Student: The target is the phage tail assembly chaperone-like domain-containing protein from Desulfocurvibacter africanus, and a minibinder is being changed step by step against it.
Target sequence: MAVESPAPSVDQLANAIRAKRDRRLAASDRYRLPDYPHADEAARQAWLGYRQALRNVPEQEGFPWSGANDPAVPWPAEPVGEQG
Starting binder, the first parent: QSFYYEEYLKKISKEKKELVENSEYLNEKFYDKLKKKNPGKSIDELFDLIEEDKEWKKEKNKILKKLGATNLSPIELGKLNNMAKYLLKKELQ

Co-folded model of the target and the binder:
Amino acid sequence: MAVESPAPSVDQLANAIRAKRDRRLAASDRYRLPDYPHADEAARQAWLGYRQALRNVPEQEGFPWSGANDPAVPWPAEPVGEQG
Amino acid sequence: QSFYYEEYLKKISKEKKELVENSEYLNEKFYDKLKKKNPGKSIDELFDLIEEDKEWKKEKNKILKKLGATNLSPIELGKLNNMAKYLLKKELQ
């Protein structure tokens, strides 16, 4: 291959993780609202825990790994009962 | 990188290891389907599509219920999901 794209910088890897984190936070914003009709309190707490784990990703050991698509990134899973 | 996941697999419980193995199989099934429907997408793009797929979510929930794993925290379940993705990505390369 005569041409290769430049390797991403540490900052670019970190920003990709933050962007994915932010998209997942935005996609789950409704579940943090006091009036959202969760099935029970356990469901509410599971979504709040998911969102907190998302916020914590950039603070985890190894950040920024090889970017947002690195399997080593400790992305939390959405709560089971409300995934759809 | 592979060293971490392989050592972790040796240390986790039999039930969690079975969850990872079932999740890898499920991911492979959906990867093959989505690749046919989306021939221009990268491996990473296809994995994102898997995670958004409604039927994948339903099948994942069935696996969790079958293995008694519905009470895993988002962090712990996320680790197991990431491990299943790692194992499949390794096979695809």

Tutor: Every structure and binding effect we discuss is computed, not measured, and would need experiments to confirm it.

Student: Then take the first mutant, Gln1Asn/Glu51Lys. Residue 1 is in the binder's N-terminal loop and residue 51 in its helix 3. How does it fare?

Tutor: It is far inferior to the parent by the score, so the parent stays. In the parent, the binder's Glu51 forms a salt bridge with the target's Arg24, while Gln1 only grazes the target's Asp70 and Ala72. For the mutant, the model finds no placement it trusts, so the new contacts can't be read. Lys51 would set positive charge against positive Arg24, a likely problem, but with two mutations together the blame can't be assigned.

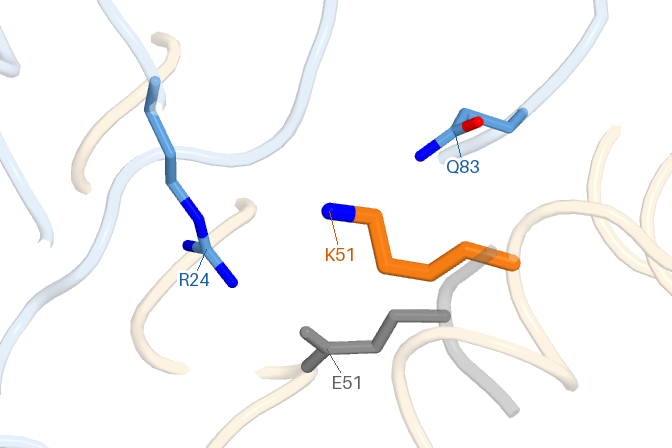
Glu51Lys on the binder, with the old side chain in gray, the new one in orange and the target's Arg24 and Gln83 in blue. Throughout, dashed lines are the polar contacts of just the one model drawn; the text goes by what most predictions agree on, which may be fewer bonds.

Student: Next is Asn82Gln, in helix 5 of the binder. What does one extra carbon in the side chain do?

Tutor: Predicted affinity is higher, and this mutant becomes the new parent. Asn82 hydrogen-bonds through its side chain to the backbone of the target's Val73. Gln82 keeps that bond, adds another to the backbone of Pro71, and packs against Trp75. The longer side chain probably reaches more of this loop while keeping its amide. There is a small price elsewhere: the binder's Tyr5 no longer packs on the target's Ala72, nor Lys57 on Gln83.

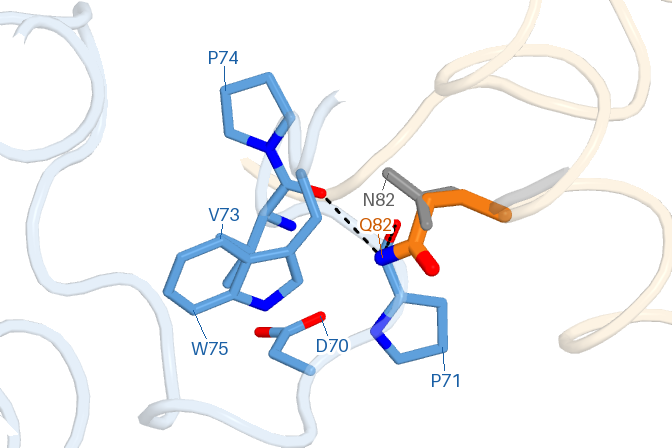
Asn82Gln on the binder, with the target's Asp70, Pro71, Val73, Pro74 and Trp75.

Student: What about Tyr5Val, in helix 1, which swaps an aromatic ring for a small aliphatic group?

Tutor: The two are about level by the score, and the parent is kept. In this comparison neither Tyr5 nor Val5 holds a lasting contact with the target. If the ring isn't engaged in the parent's modelled pose, losing it would be expected to cost little.

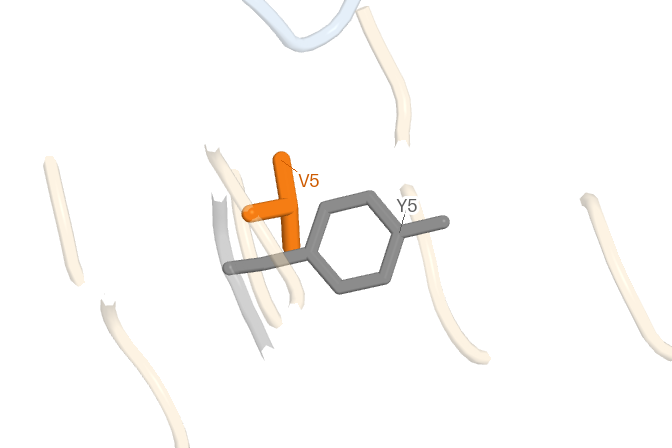
Tyr5Val on the binder, with no target residue close enough to be drawn.

Student: Leu67Phe is in helix 4. Does a larger hydrophobic side chain change anything there?

Tutor: Yes, the mutant is far inferior by the score, and the parent stands. Leu67 has no lasting contact with the target, and the model offers no reliable pose for the Phe67 version. The contacts therefore don't explain the drop.

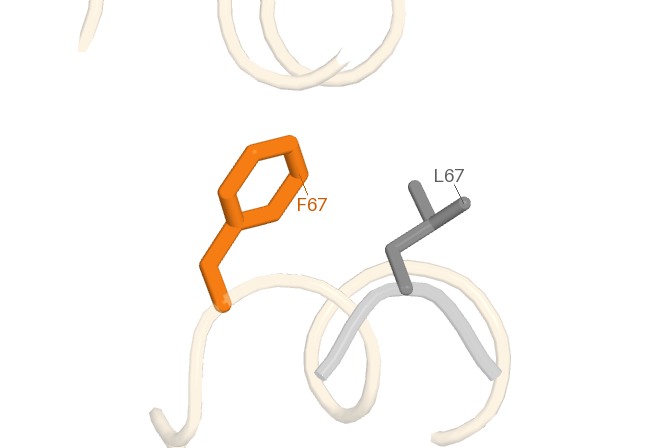
Leu67Phe on the binder, laid onto the earlier design's pose, with no target residue close enough to be drawn.

Student: Now a double mutant, Glu28Lys/Thr70Val. Residue 28 is in helix 2, and residue 70 is in the loop before helix 5.

Tutor: By the score it is superior, and it replaces the parent. Position 28 has no steady target contact before or after. Thr70 has none either, whereas Val70 lightly touches the target's Val80, which suits two nonpolar side chains. Elsewhere, the binder's Lys89 now packs on Pro71. These are modest changes, and the predictions don't separate the two mutations, so neither earns the credit alone.

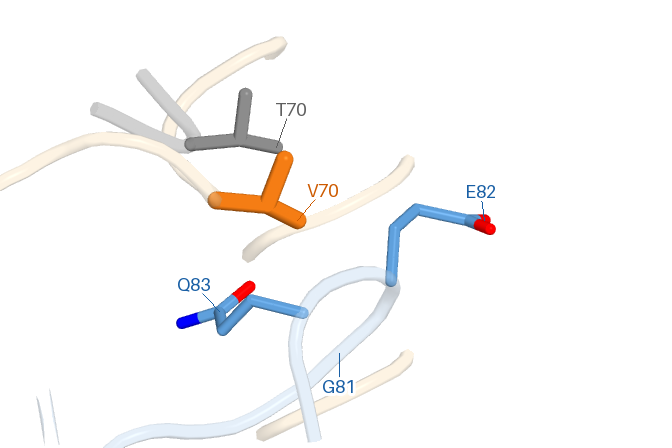
Thr70Val on the binder, with the target's Gly81, Glu82 and Gln83.

Student: Gly78His puts a bulky ring near the start of helix 5. What happens?

Tutor: Predicted affinity is much lower, and the parent remains. Gly78 lies lightly against the target's Trp75, Pro76 and Ala77. With His78 the model no longer gives a dependable pose. A plausible reason is size: glycine has no side chain, and this close to the target a ring may not fit.

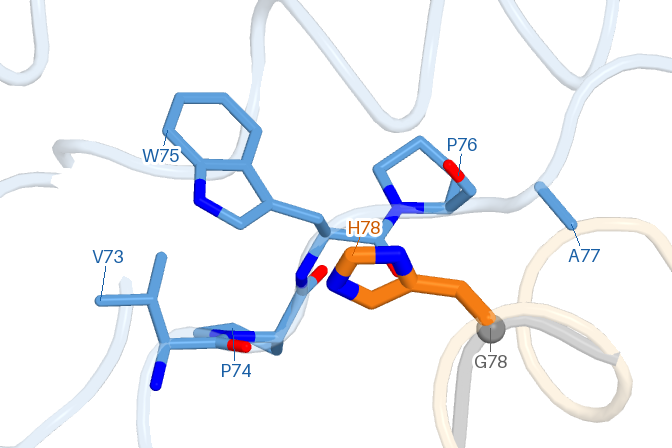
Gly78His on the binder, laid onto the earlier design's pose, with the target's Val73, Pro74, Trp75, Pro76 and Ala77.

Student: Then Lys57Glu/Lys85Phe, with one mutation in helix 4 and one in helix 5. Both remove a positive charge.

Tutor: This mutant is far inferior by the score, so the parent is unchanged. Lys57 forms a salt bridge with the target's Glu78, and Lys85 sits near the target's Lys20, a like charge. The mutant's pose is too uncertain to interpret. Glu57 would face Glu78 with matching negative charge, which is unlikely to help, but this pair can't show how much each mutation contributes.

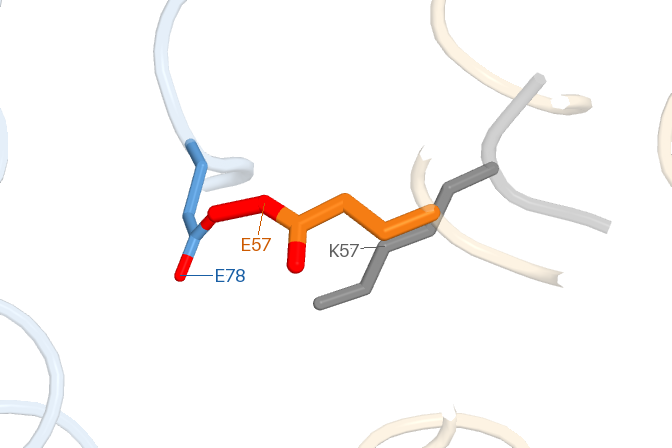
Lys57Glu on the binder, with the target's Glu78.

Student: Lys89Arg, near the end of helix 5, keeps the positive charge. Is that enough?

Tutor: No, the mutant is inferior by the score, and the parent holds. Lys89 hydrogen-bonds to the backbone of the target's Asn69 and packs on Pro71, while Arg89 only brushes both residues. The binder's Glu51 also loses its salt bridge with Lys20, and Gln82 its packing on Pro71. Charge alone doesn't seem to replace lysine here; arginine's larger, differently shaped end group may suit the spot less well.

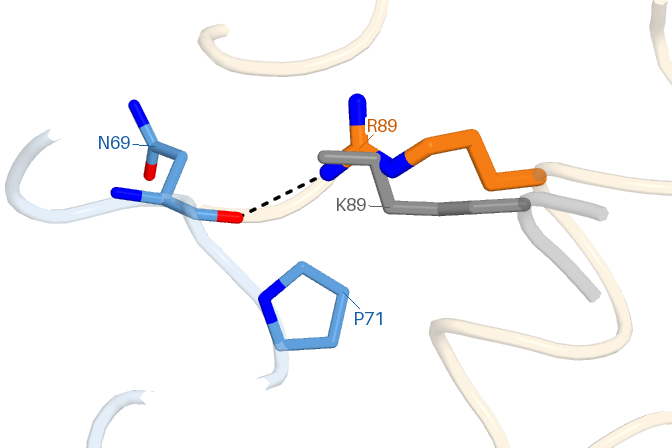
Lys89Arg on the binder, with the target's Asn69 and Pro71.

Student: Here is Lys85Phe by itself. Could removing a charge that sits near the target's Lys20 help?

Tutor: It doesn't: predicted affinity is much lower, and the parent stays in place. Phe85 makes no steady contact of its own, and its neighbours suffer. Gln82 stops packing on Pro71, and Lys89 loses both its hydrogen bond to the Asn69 backbone and its packing on Pro71. The bulky, nonpolar ring probably disturbs this polar patch. It also shows that Lys85Phe alone is damaging, so the earlier double mutant needn't owe its drop to Lys57Glu.

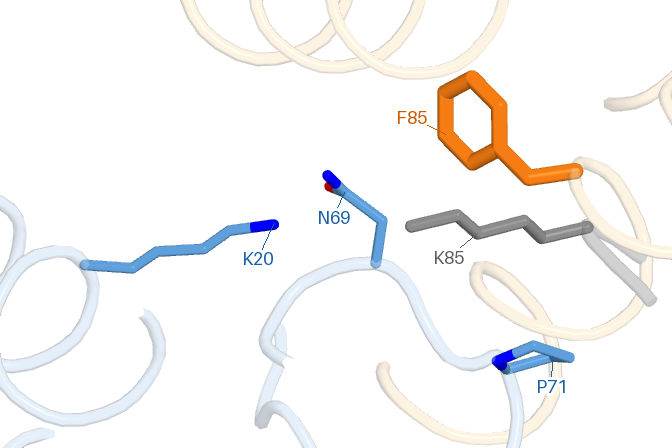
Lys85Phe on the binder, with the target's Lys20, Asn69 and Pro71.

Student: Gln1Asn also comes back alone. How does it do?

Tutor: It is on a par with the parent, which is retained. Residue 1 has no steady target contact in either version, though the binder's Tyr5 gains a hydrogen bond to the Ala72 backbone. Since Gln1Asn is neutral here, suspicion for the first mutant's drop shifts towards Glu51Lys, with the caution that the parent has changed since then.

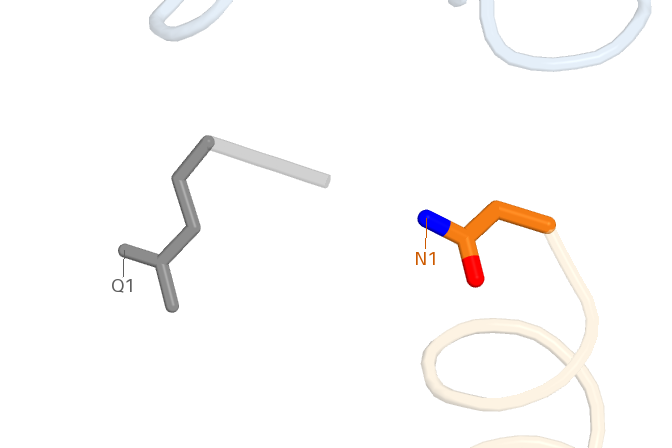
Gln1Asn on the binder, with the old binder laid onto the new pose and no target residue close enough to be drawn.

Student: Next, Gln82Asn/Lys85Trp, two mutations on helix 5.

Tutor: The score puts it far below the parent, which is kept. Asn82 still bonds to the Val73 backbone and packs on Pro71, but gives up the bond to the Pro71 backbone and the packing on Trp75. Trp85 finds no steady contact. Asp44 gains a hydrogen bond to the target's Asn69, yet Asn61, Pro74 and Ile75 lose their packing on Val80, Tyr50 and Ala53. A large aromatic at 85 again looks unsuitable, though the shorter Asn82 may share the blame.

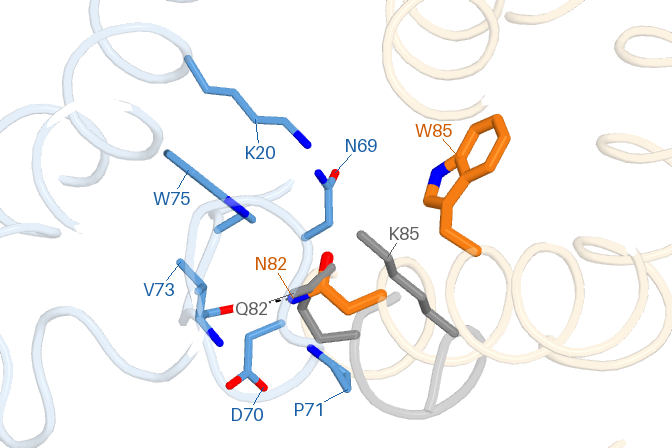
Gln82Asn/Lys85Trp on the binder, with the target's Lys20, Asn69, Asp70, Pro71, Val73 and Trp75.

Student: And Val70Leu/Pro74Gly, in the loop and at the start of helix 5?

Tutor: Predicted affinity is lower, so there is no new parent. Leu70 packs on the target's Val80, more firmly than Val70 did. Gly74 keeps the backbone-to-backbone hydrogen bond with Ala77 but loses proline's packing on Tyr50. Ile75 also comes off Ala53, and Lys89 off Pro71. The missing proline ring is a reasonable suspect, but the pair doesn't prove it.

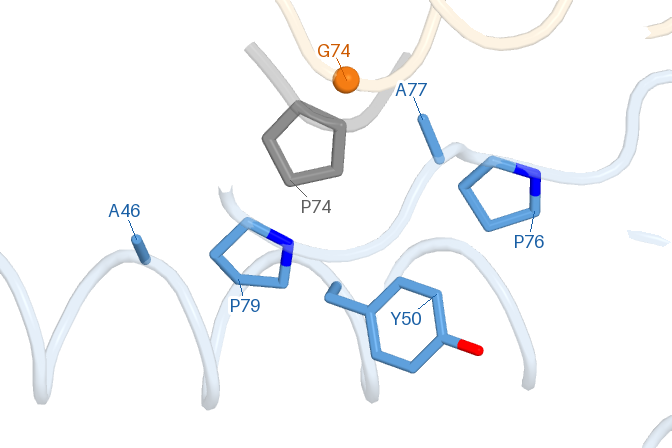
Pro74Gly on the binder, with the target's Ala46, Tyr50, Pro76, Ala77 and Pro79.

Student: Asn61Gln/Gln82Tyr changes helix 4 and helix 5 together. What is the result?

Tutor: It is far inferior by the score, and the parent survives. In the parent, Asn61 packs on Val80, and Gln82 bonds to the Pro71 and Val73 backbones while packing on Pro71 and Trp75. No credible pose emerges for the mutant. Tyr82 lacks the amide that makes those bonds, which may matter, but the two mutations aren't separated.

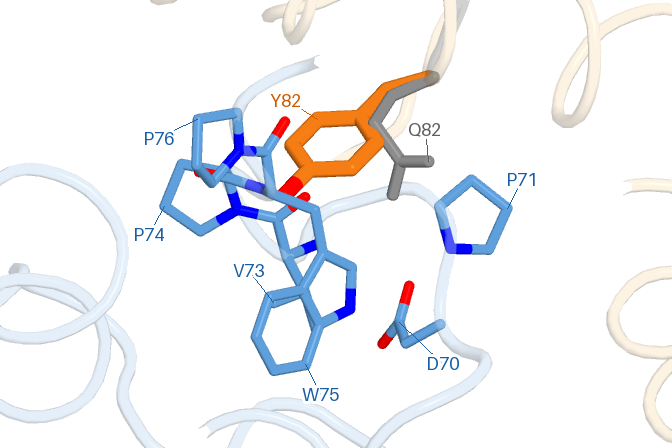
Gln82Tyr on the binder, laid onto the earlier design's pose, with the target's Asp70, Pro71, Val73, Pro74, Trp75 and Pro76.

Student: Leu67Phe returns, now paired with Leu77Ala in helix 5.

Tutor: This time the mutant is superior by the score and becomes the parent. Phe67 has no steady target contact, and Ala77 of the binder only lightly meets Ala77 of the target, where Leu77 had packed on it. So the visible contact shrinks while the prediction improves, and the contacts don't say why. Leu67Phe did badly alone on an earlier parent, so the credit goes only to the pair.

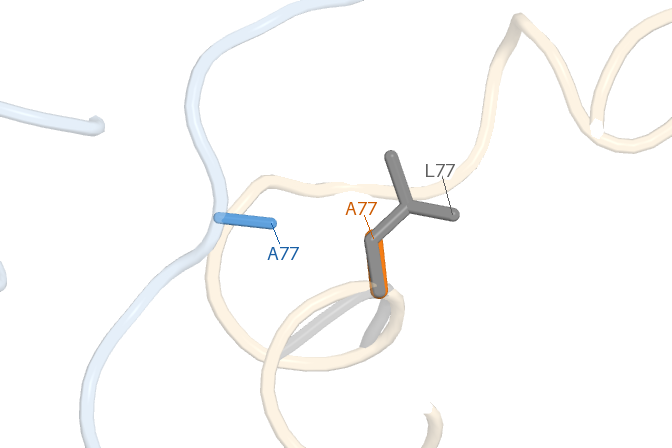
Leu77Ala on the binder, with the target's Ala77.

Student: Val70Arg puts a positive charge in the loop. Does it help?

Tutor: It makes no real difference by the score, and the parent continues. Val70 packs on Val80; Arg70 does too, and adds packing and a salt bridge with the target's Glu82. Lys85 also gains packing on Asn69, but Lys57 loses its salt bridge with Glu78. One salt bridge may simply offset the other.

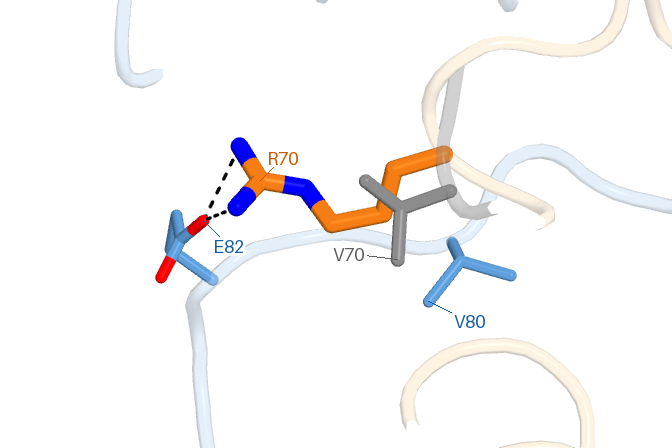
Val70Arg on the binder, with the target's Val80 and Glu82.

Student: Tyr4Phe/Glu51Asp changes helix 1 and helix 3, keeping the negative charge at 51.

Tutor: It is inferior by the score, so the parent is not replaced. Glu51 forms salt bridges with both Lys20 and Arg24 of the target; Asp51 keeps only the one with Arg24. Its shorter side chain may not serve both. Residue 4 has no steady contact in either version, but its mutation isn't tested separately.

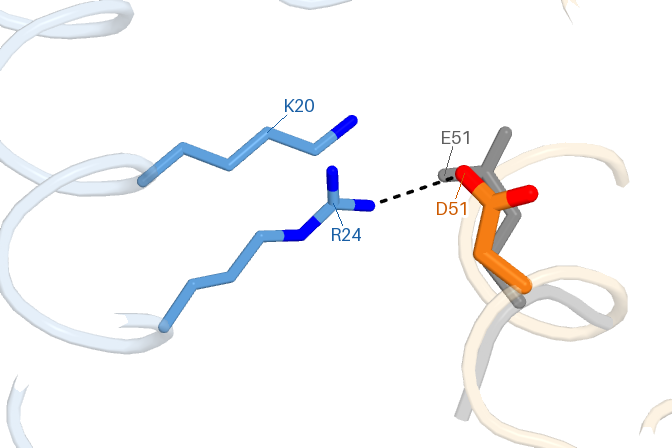
Glu51Asp on the binder, with the target's Lys20 and Arg24.

Student: Does Lys85Tyr do any better, given that tyrosine is aromatic but carries a hydroxyl?

Tutor: No, predicted affinity is much lower, and the parent stays. Lys85 hydrogen-bonds to the target's Asn69 despite sitting near Lys20, whereas Tyr85 has no steady contact. Glu51 loses both salt bridges, and Gln82 its packing on Pro71. As with Phe, the ring appears to upset its surroundings.

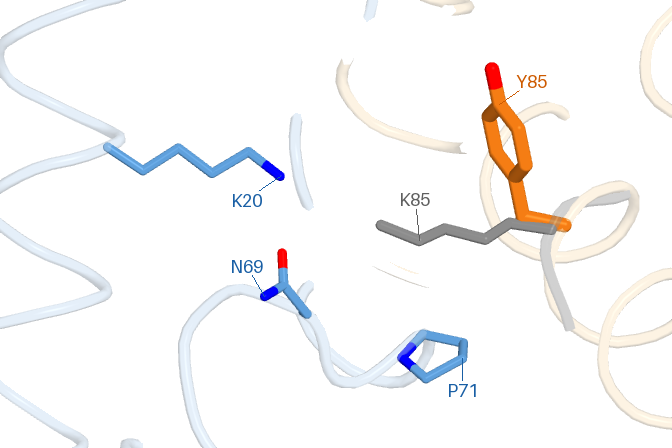
Lys85Tyr on the binder, with the target's Lys20, Asn69 and Pro71.

Student: Tyr5Ser tests helix 1 again. What now?

Tutor: The score barely distinguishes it from the parent, which is kept. Here Tyr5 does engage the target, bonding to the Pro71 backbone and packing on Pro71 and Ala72. Ser5 loses all of that, but the binder's Tyr4 moves in to pack on Pro71, which may compensate.

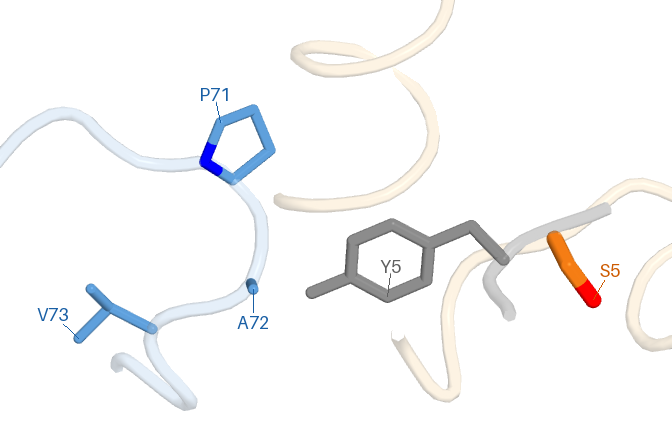
Tyr5Ser on the binder, with the target's Pro71, Ala72 and Val73.

Student: And Asn61Val, in helix 4?

Tutor: It comes out even with the parent, so nothing is carried forward. Both Asn61 and Val61 pack on the target's Val80, and that shared contact probably explains the tie.

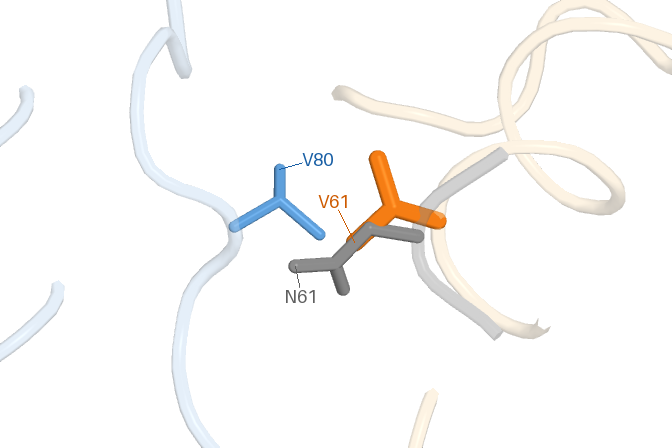
Asn61Val on the binder, with the target's Val80.

Student: Which design is best overall, then?

Tutor: The parent from Leu67Phe/Leu77Ala. It combines Glu28Lys, Leu67Phe, Thr70Val, Leu77Ala and Asn82Gln, and is far superior to the start by the score.
Final binder: QSFYYEEYLKKISKEKKELVENSEYLNKKFYDKLKKKNPGKSIDELFDLIEEDKEWKKEKNKILKKFGAVNLSPIEAGKLNQMAKYLLKKELQ

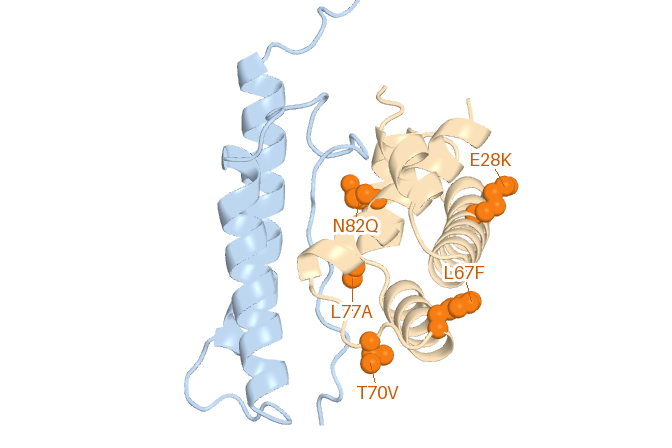
The whole final complex, with the target in pale blue, the binder in pale orange and the side chains that differ from the start as orange spheres.

Student: What does this target want from a binder?

Tutor: The predictions favor a long amide at 82, where Gln reaches the Pro71 and Val73 backbones and Trp75. They favor lysine at 89 over arginine, and lysine at 85 despite the nearby Lys20: Phe and Tyr each fail there alone, and Trp fails in a pair. At 51, a negative side chain long enough to meet Lys20 and Arg24 looks best, though both alternatives were tested alongside other mutations.

Student: And the region around Tyr50 and Val80?

Tutor: Keep Gly78 small, and keep Pro74 for its packing on Tyr50, with the doubt that Pro74Gly came in a pair. Positions 61 and 70 need only something that packs on Val80: Asn and Val tie at 61, Val and Arg at 70. Lys57 suits Glu78, but its reversal was never isolated. Position 5 is tolerant. Above all, avoid aromatic bulk at 85 and any side chain at 78 as large as histidine, and treat Leu67Phe as dependent on its context.